Mutational analysis of a minibinder designed against GlcG

The target was protein GlcG from Arthrobacter.

Target sequence: MYERPTLSHEAASGIMQAVLGSTHHQNGAPAGVACAIVGSLGELIAFGAQDGCGALPRKLASRKAYTSLILRRTTTEVKAAVDAGQIDMDRLNDPELAPMPGGAPLLVDGVIVGAIGISGLPPADDAAIAEEAAAAFNVTTTGSAASQTMQ

Starting minibinder sequence: SEMIDAVDSMDSEEMQRSIEALLDAGQIDFDDLYDENGQFVGSLSEEELRAAFKEILRRRAARQ

Computed backbone of the complex, before any changes:
């Protein structure tokens, strides 16, 4: 019996810890960001927030991850598509979506296995953190053993 | 308005929870979560957030 490709809790936790451990203000204080990682079914696998992170970024990090998973692209790209009239958020009618920069899909061999969401910084910074973390994950798993857990 | 005047007594947590509630109720949209400089309101200082939240409320009132 086969299961759909999934992101392990170990991999998700590792990505989250790397993001939260390396994201700081210019003066070395934590930036106050939230990081959420969802699996291929949209289930929350990992969540963490730095000290100083407010209520709104805590809520939006998981929604950005979910949005990136469901719409199969970065939420920077989703935002651009919404602004261009190519996506109508009201017609989608999903209260969990957040078309805001800071979400990116996590892929193994071109297959989306999850997504990361980052919130708490200016939009370009949230996006850069999410997309850099996803790119690092992508490079590590290209043609690697990560796909073997799916059999 | 009375709601806008009440913002002066809110702290950052109260303002962020209020913005979240308005978003969840469909009374504002995601474009409202960026200030005039394109900064996410959740990353602003308390004083900057207060100004941004008043502007959110003014825009919402104008749409009604």

All structures and binding effects described here were predicted by computation, and none was measured.

The first variant carried F40E. In the starting design, the initial incumbent, binder loop residue F40 lay against target L56, P57, L60, M100 and G120. The predicted effect of the mutation was to weaken binding, and it was discarded. The glutamate kept contact with M100, formed a salt bridge with target K64 and hydrogen-bonded to target S119, but sat near the like charge of target D126. Binder I19 and L33 gained contacts with target L56 and L60, respectively. These gains apparently did not compensate for removing an aromatic ring from a largely nonpolar surface.

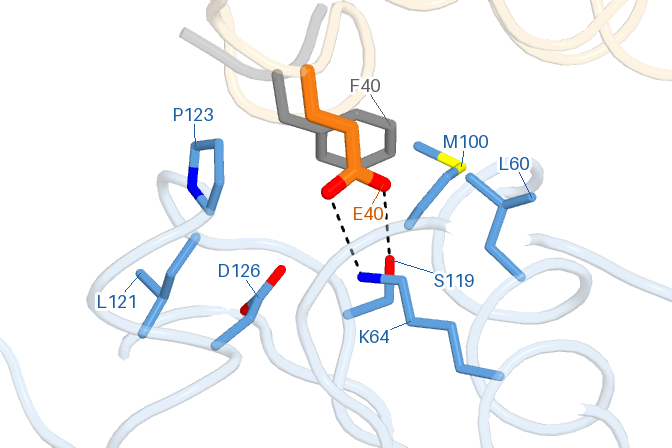
F40E near target L60, K64, M100, S119 and D126, with the old side chain gray, the new one orange and target residues blue. The close-ups each come from a single predicted structure, whose polar contacts are dashed; a bond that most other predictions lack is treated as absent in the text.

V41M altered the adjacent loop position, where valine only grazed target L56. With this mutation, the binder was expected to bind less well, so valine stayed. Methionine made the same marginal contact, and the contacts did not explain the loss.

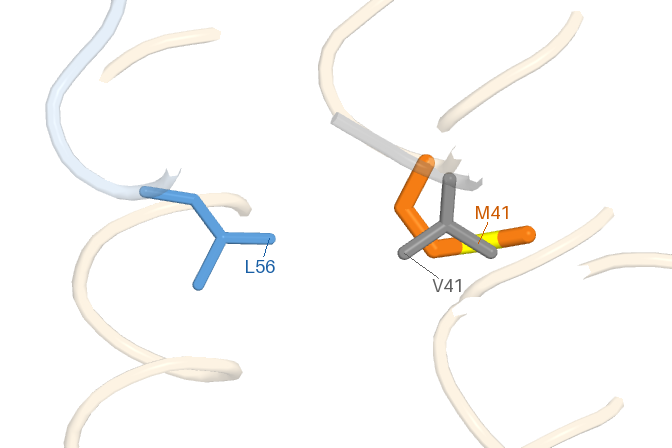
V41M beside target L56.

S12R+F30H changed a serine in the binder's second helix that had no steady target contact, and a loop phenylalanine that rested on target A98, P99 and M100. The pair was predicted to enhance affinity, and the variant became the incumbent. R12 hydrogen-bonded to the backbone of target G52, while H30 retained the partners of the phenylalanine. Arginine plausibly reached a backbone carbonyl too distant for serine, and histidine preserved a flat ring against the target loop, but their contributions were not separated.

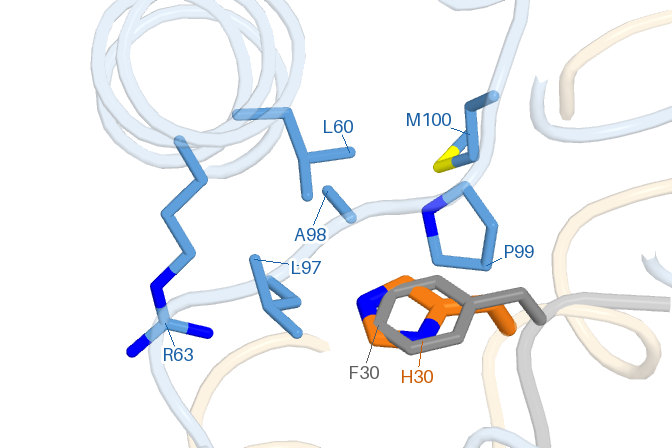
F30H beside target L97, A98, P99 and M100.

F40L replaced the binder ring that contacted target L56, P57, L60, M100 and G120 with an aliphatic side chain. Following this mutation, the modelled complex was far less stable than that of the incumbent, and F40 was retained. The binder could no longer be placed reliably on the target. Taken with F40E, this suggested that hydrophobicity alone was insufficient and that the size or flat shape of the ring mattered.

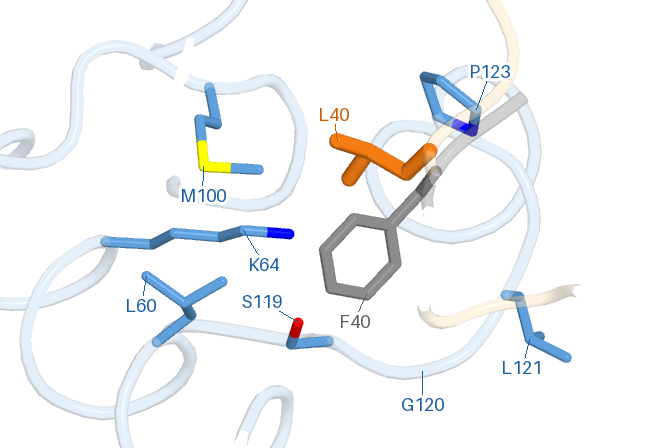
F40L laid onto the earlier design's pose, near target L60, M100, G120 and P123.

L23Y+V41F introduced two aromatic residues. Binder L23, in the second helix, had lightly touched target L60 and R63, and V41 had brushed target L56. The variant was expected to bind far less tightly than the incumbent and was dropped. Its binding geometry was too uncertain for contacts to be assigned. Either ring may have crowded the interface or disturbed the binder's fold, although an intolerance of larger residues at position 41 would also fit V41M.

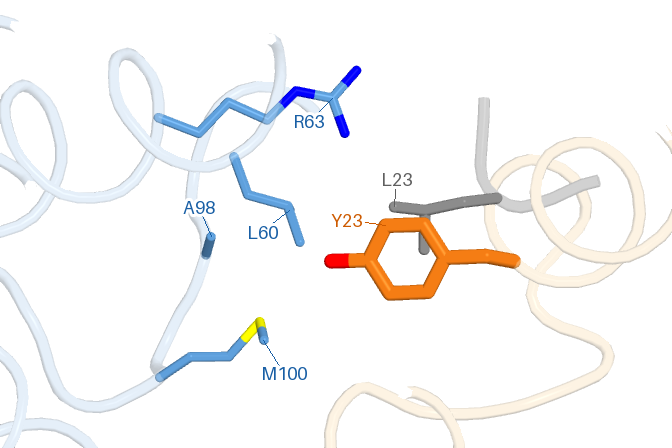
L23Y near target L60, R63, A98 and M100.

D24N+L33S changed a second-helix aspartate that formed salt bridges with target K59 and R63, and a loop leucine that lay against target M100. The computed effect was to weaken binding greatly, leaving the incumbent in place. No dependable arrangement of the complex emerged. Asparagine lacks the charge of aspartate, and serine lacks most of the nonpolar surface of leucine, so either loss could have been responsible.

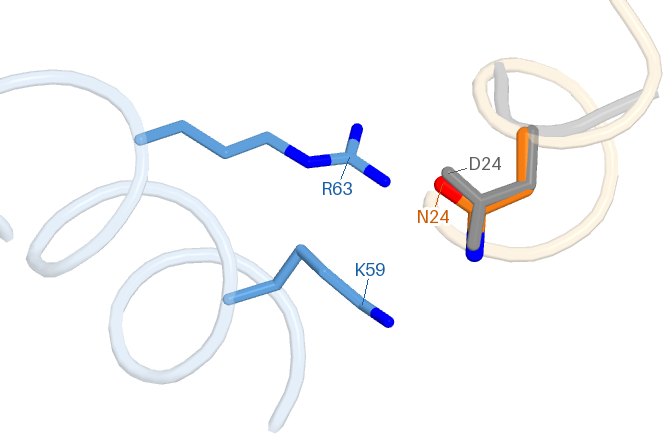
D24N laid onto the earlier design's pose, beside target K59 and R63.

D24E+S43Y lengthened the acidic partner of target K59 and R63 and replaced a binder loop serine that touched target L121. With both mutations made, the binder was predicted to bind much worse, and neither was kept. The model gave no trustworthy placement. Because the charge at position 24 was conserved, the likelier causes were altered salt-bridge geometry, the bulk of the tyrosine, or both.

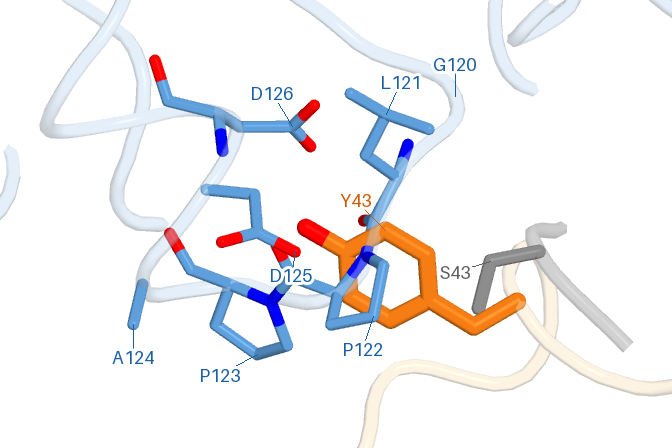
S43Y laid onto the earlier design's pose, beside target residues G120 to D126.

R12A+G42I removed the binder arginine that bonded to the backbone of target G52, along with a loop glycine in glancing contact with target L56, P57 and G120. This combination was predicted to reduce affinity sharply and was rejected. Its position on the target was unresolved. Alanine cannot make a side-chain hydrogen bond, and isoleucine adds bulk while restricting the backbone conformations open to glycine. Both effects may have contributed.

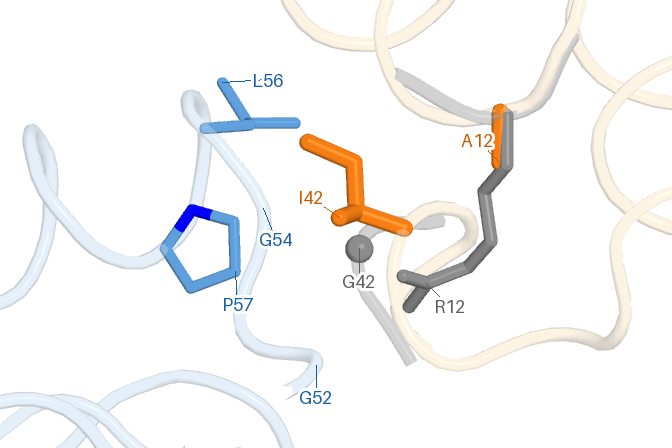
R12A+G42I laid onto the earlier design's pose, near target G52, G54, L56 and P57.

E20R reversed the charge of a second-helix glutamate that lay against target K59 and formed a salt bridge with it. After this mutation, the complex was computed to be much less stable, and the incumbent stood. No reliable contacts could be read from the model. A reasonable inference was that arginine was repelled by target K59 and nearby R63.

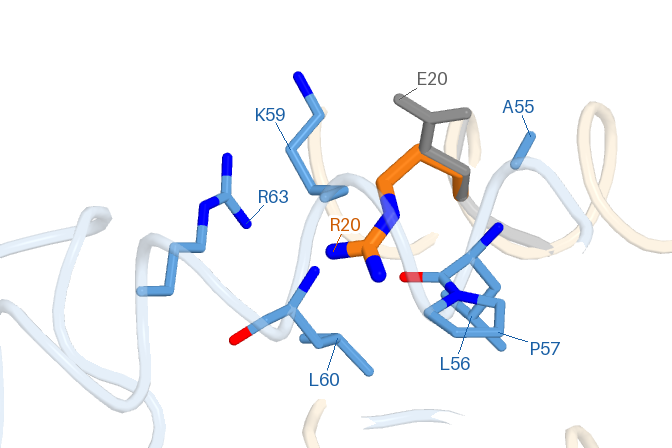
E20R laid onto the earlier design's pose, near target A55, L56, K59 and R63.

E20I replaced the same salt-bridge partner of target K59 with a branched, nonpolar residue. The variant was expected to bind more tightly than the incumbent and succeeded it, carrying S12R+E20I+F30H. I20 nestled against target A55, L56 and K59, and binder E13 gained a hydrogen bond to the backbone of A55. The salt bridge thus appeared dispensable. Isoleucine probably suited the nonpolar surface here, including the hydrocarbon stem of the lysine, without bringing the positive charge of arginine.

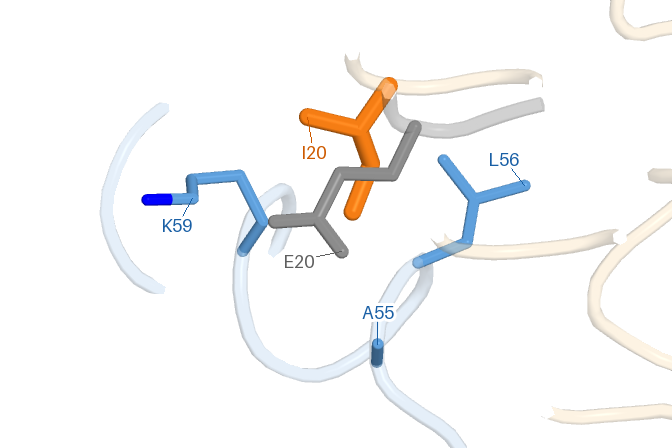
E20I beside target A55, L56 and K59.

D31E+L33I made two conservative changes in the binder loop. D31 had formed a salt bridge with target K79 while lying near the like-charged target D83, and L33 had contacted target M100. The predicted effect was to leave binding about as it was, so the incumbent was kept. Both new residues reproduced these relationships, which probably accounted for the tolerance. A hydrogen bond present in the incumbent, between binder H30 and the backbone of target L97, was lost without evident cost.

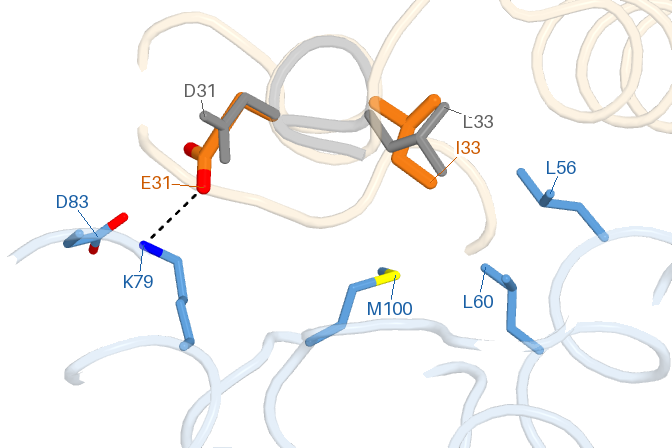
D31E+L33I near target L56, L60, K79, D83 and M100.

E13Y+G42S changed the second-helix glutamate bonded to the backbone of target A55, and the loop glycine that skimmed target L56, P57 and G120. With these mutations, the binder was expected to bind far worse, and they were set aside. S42 settled against L56 and P57, but Y13 found no steady partner, and the hydrogen bonds from binder R12 to target G52 and from binder H30 to target L97 disappeared. The lost backbone bonds offered a plausible explanation, although either mutation could have initiated the disruption.

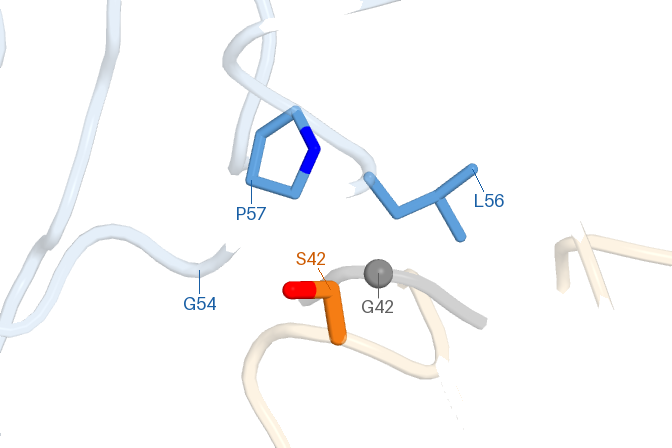
G42S beside target G54, L56 and P57.

Q16Y+D24W placed two large rings on the second helix. Binder Q16 had contacted target G54 and L56 and hydrogen-bonded to the backbone of A55 and L56, while D24 in this incumbent formed a salt bridge with target R63 alone. The pair was computed to be strongly affinity-reducing and was not carried forward. The binder adopted a different pose, with Y16 against target L92 and D94, hydrogen-bonding to the latter, and W24 against target Y66 and E96. The shift suggested that the original site could not accommodate one or both rings, or depended on the polar contacts they replaced.

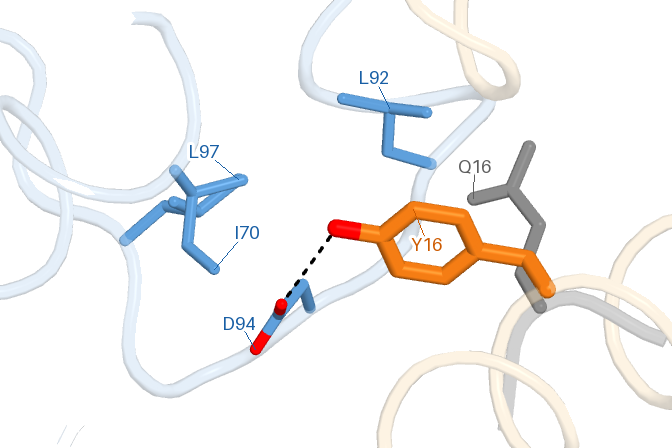
Q16Y near target I70, L92, D94 and L97, with the old binder laid onto the new pose.

L33I, this time alone, changed the binder leucine adjoining target M100. Following the mutation, the modelled complex was about equally stable, and the incumbent remained. Isoleucine maintained the M100 contact, although binder H30 lost its bond to target L97 and binder S43 lost contact with target L121. The precise branching of the aliphatic side chain seemed to matter little.

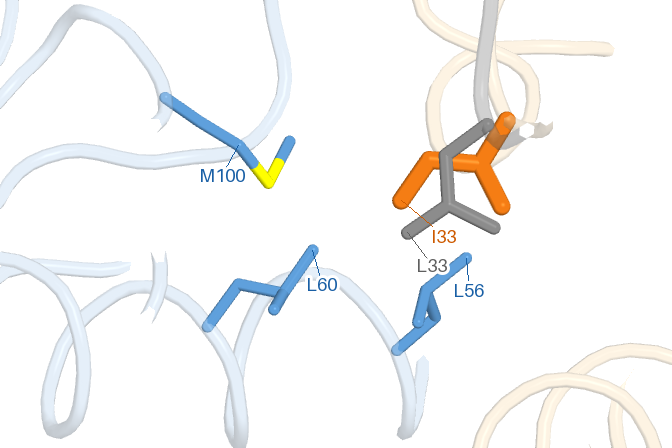
L33I near target L56, L60 and M100.

S43T added a methyl group to the binder loop serine that touched target L121. The variant was expected to bind about as well as the incumbent and did not replace it. T43 contacted both target G120 and L121, while the bond between binder H30 and target L97 was again absent. There appeared to be room for a small addition here, but no net benefit from it.

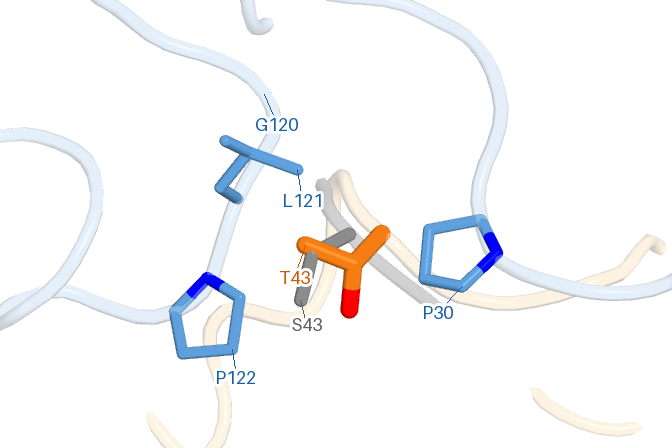
S43T near target P30, G120, L121 and P122.

Q16H+L33V changed the binder glutamine that lay against target G54 and L56 and bonded to the backbone of A55 and L56, and shortened the leucine beside target M100. The predicted effect was to strengthen binding, and the variant became the incumbent. H16 preserved the backbone hydrogen bonds and spread across target G54, A55, L56 and P57. V33 only just reached M100, and the contacts of binder H30 with target L97, binder F40 with target M100 and binder S43 with target L121 were lost. The compact histidine ring may have improved packing while retaining the polar role of glutamine, but neither mutation was tested alone.

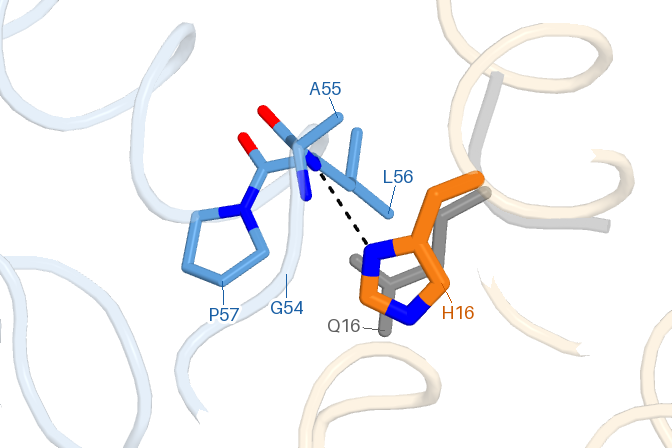
Q16H beside target G54, A55, L56 and P57.

This variant, S12R+Q16H+E20I+F30H+L33V relative to the start, was the best overall. It was predicted to bind far better than the starting design, and its interface was modelled with confidence.

Final minibinder sequence: SEMIDAVDSMDREEMHRSIIALLDAGQIDHDDVYDENGQFVGSLSEEELRAAFKEILRRRAARQ

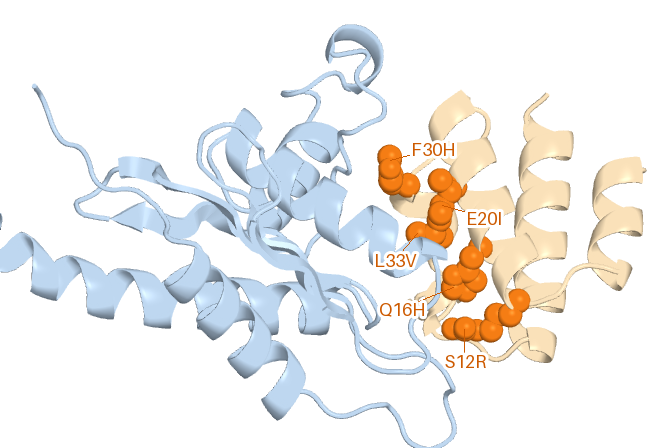
The whole final complex, with the target pale blue, the binder pale orange and side chains that differ from the start shown as orange spheres.

Taken together, the predictions favored a binder helix that combined backbone hydrogen bonding with nonpolar packing along target G52 to K59. Binder R12, E13 and H16 supplied the hydrogen bonds, while H16, R17, I19 and I20 covered the surface around target A55 and L56. Position 16 was well served by a compact side chain able to hydrogen-bond, and position 20 by a branched hydrophobe. Aspartate at 24 complemented target R63. Every variant that replaced it fared much worse, although each carried a second mutation.

In the binder loop, the predictions favored phenylalanine at 40 against target L56, P57, L60 and G120, with valine at 41 and probably glycine at 42. A ring at 30 covered target A98 to M100, and an acid at 31 paired with target K79. Binder Y34, against target M100 and P123, and binder S45, against target P30, completed the interface but were never varied. Position 33 accepted several aliphatic residues, and position 43 either serine or threonine. The clearest changes to avoid were a positive charge at 20 and the replacement of the ring at 40 by an acidic or aliphatic residue. On the weaker evidence of paired mutations, the predictions also disfavored large aromatic residues at binder positions 13, 16, 23, 24, 41 and 43.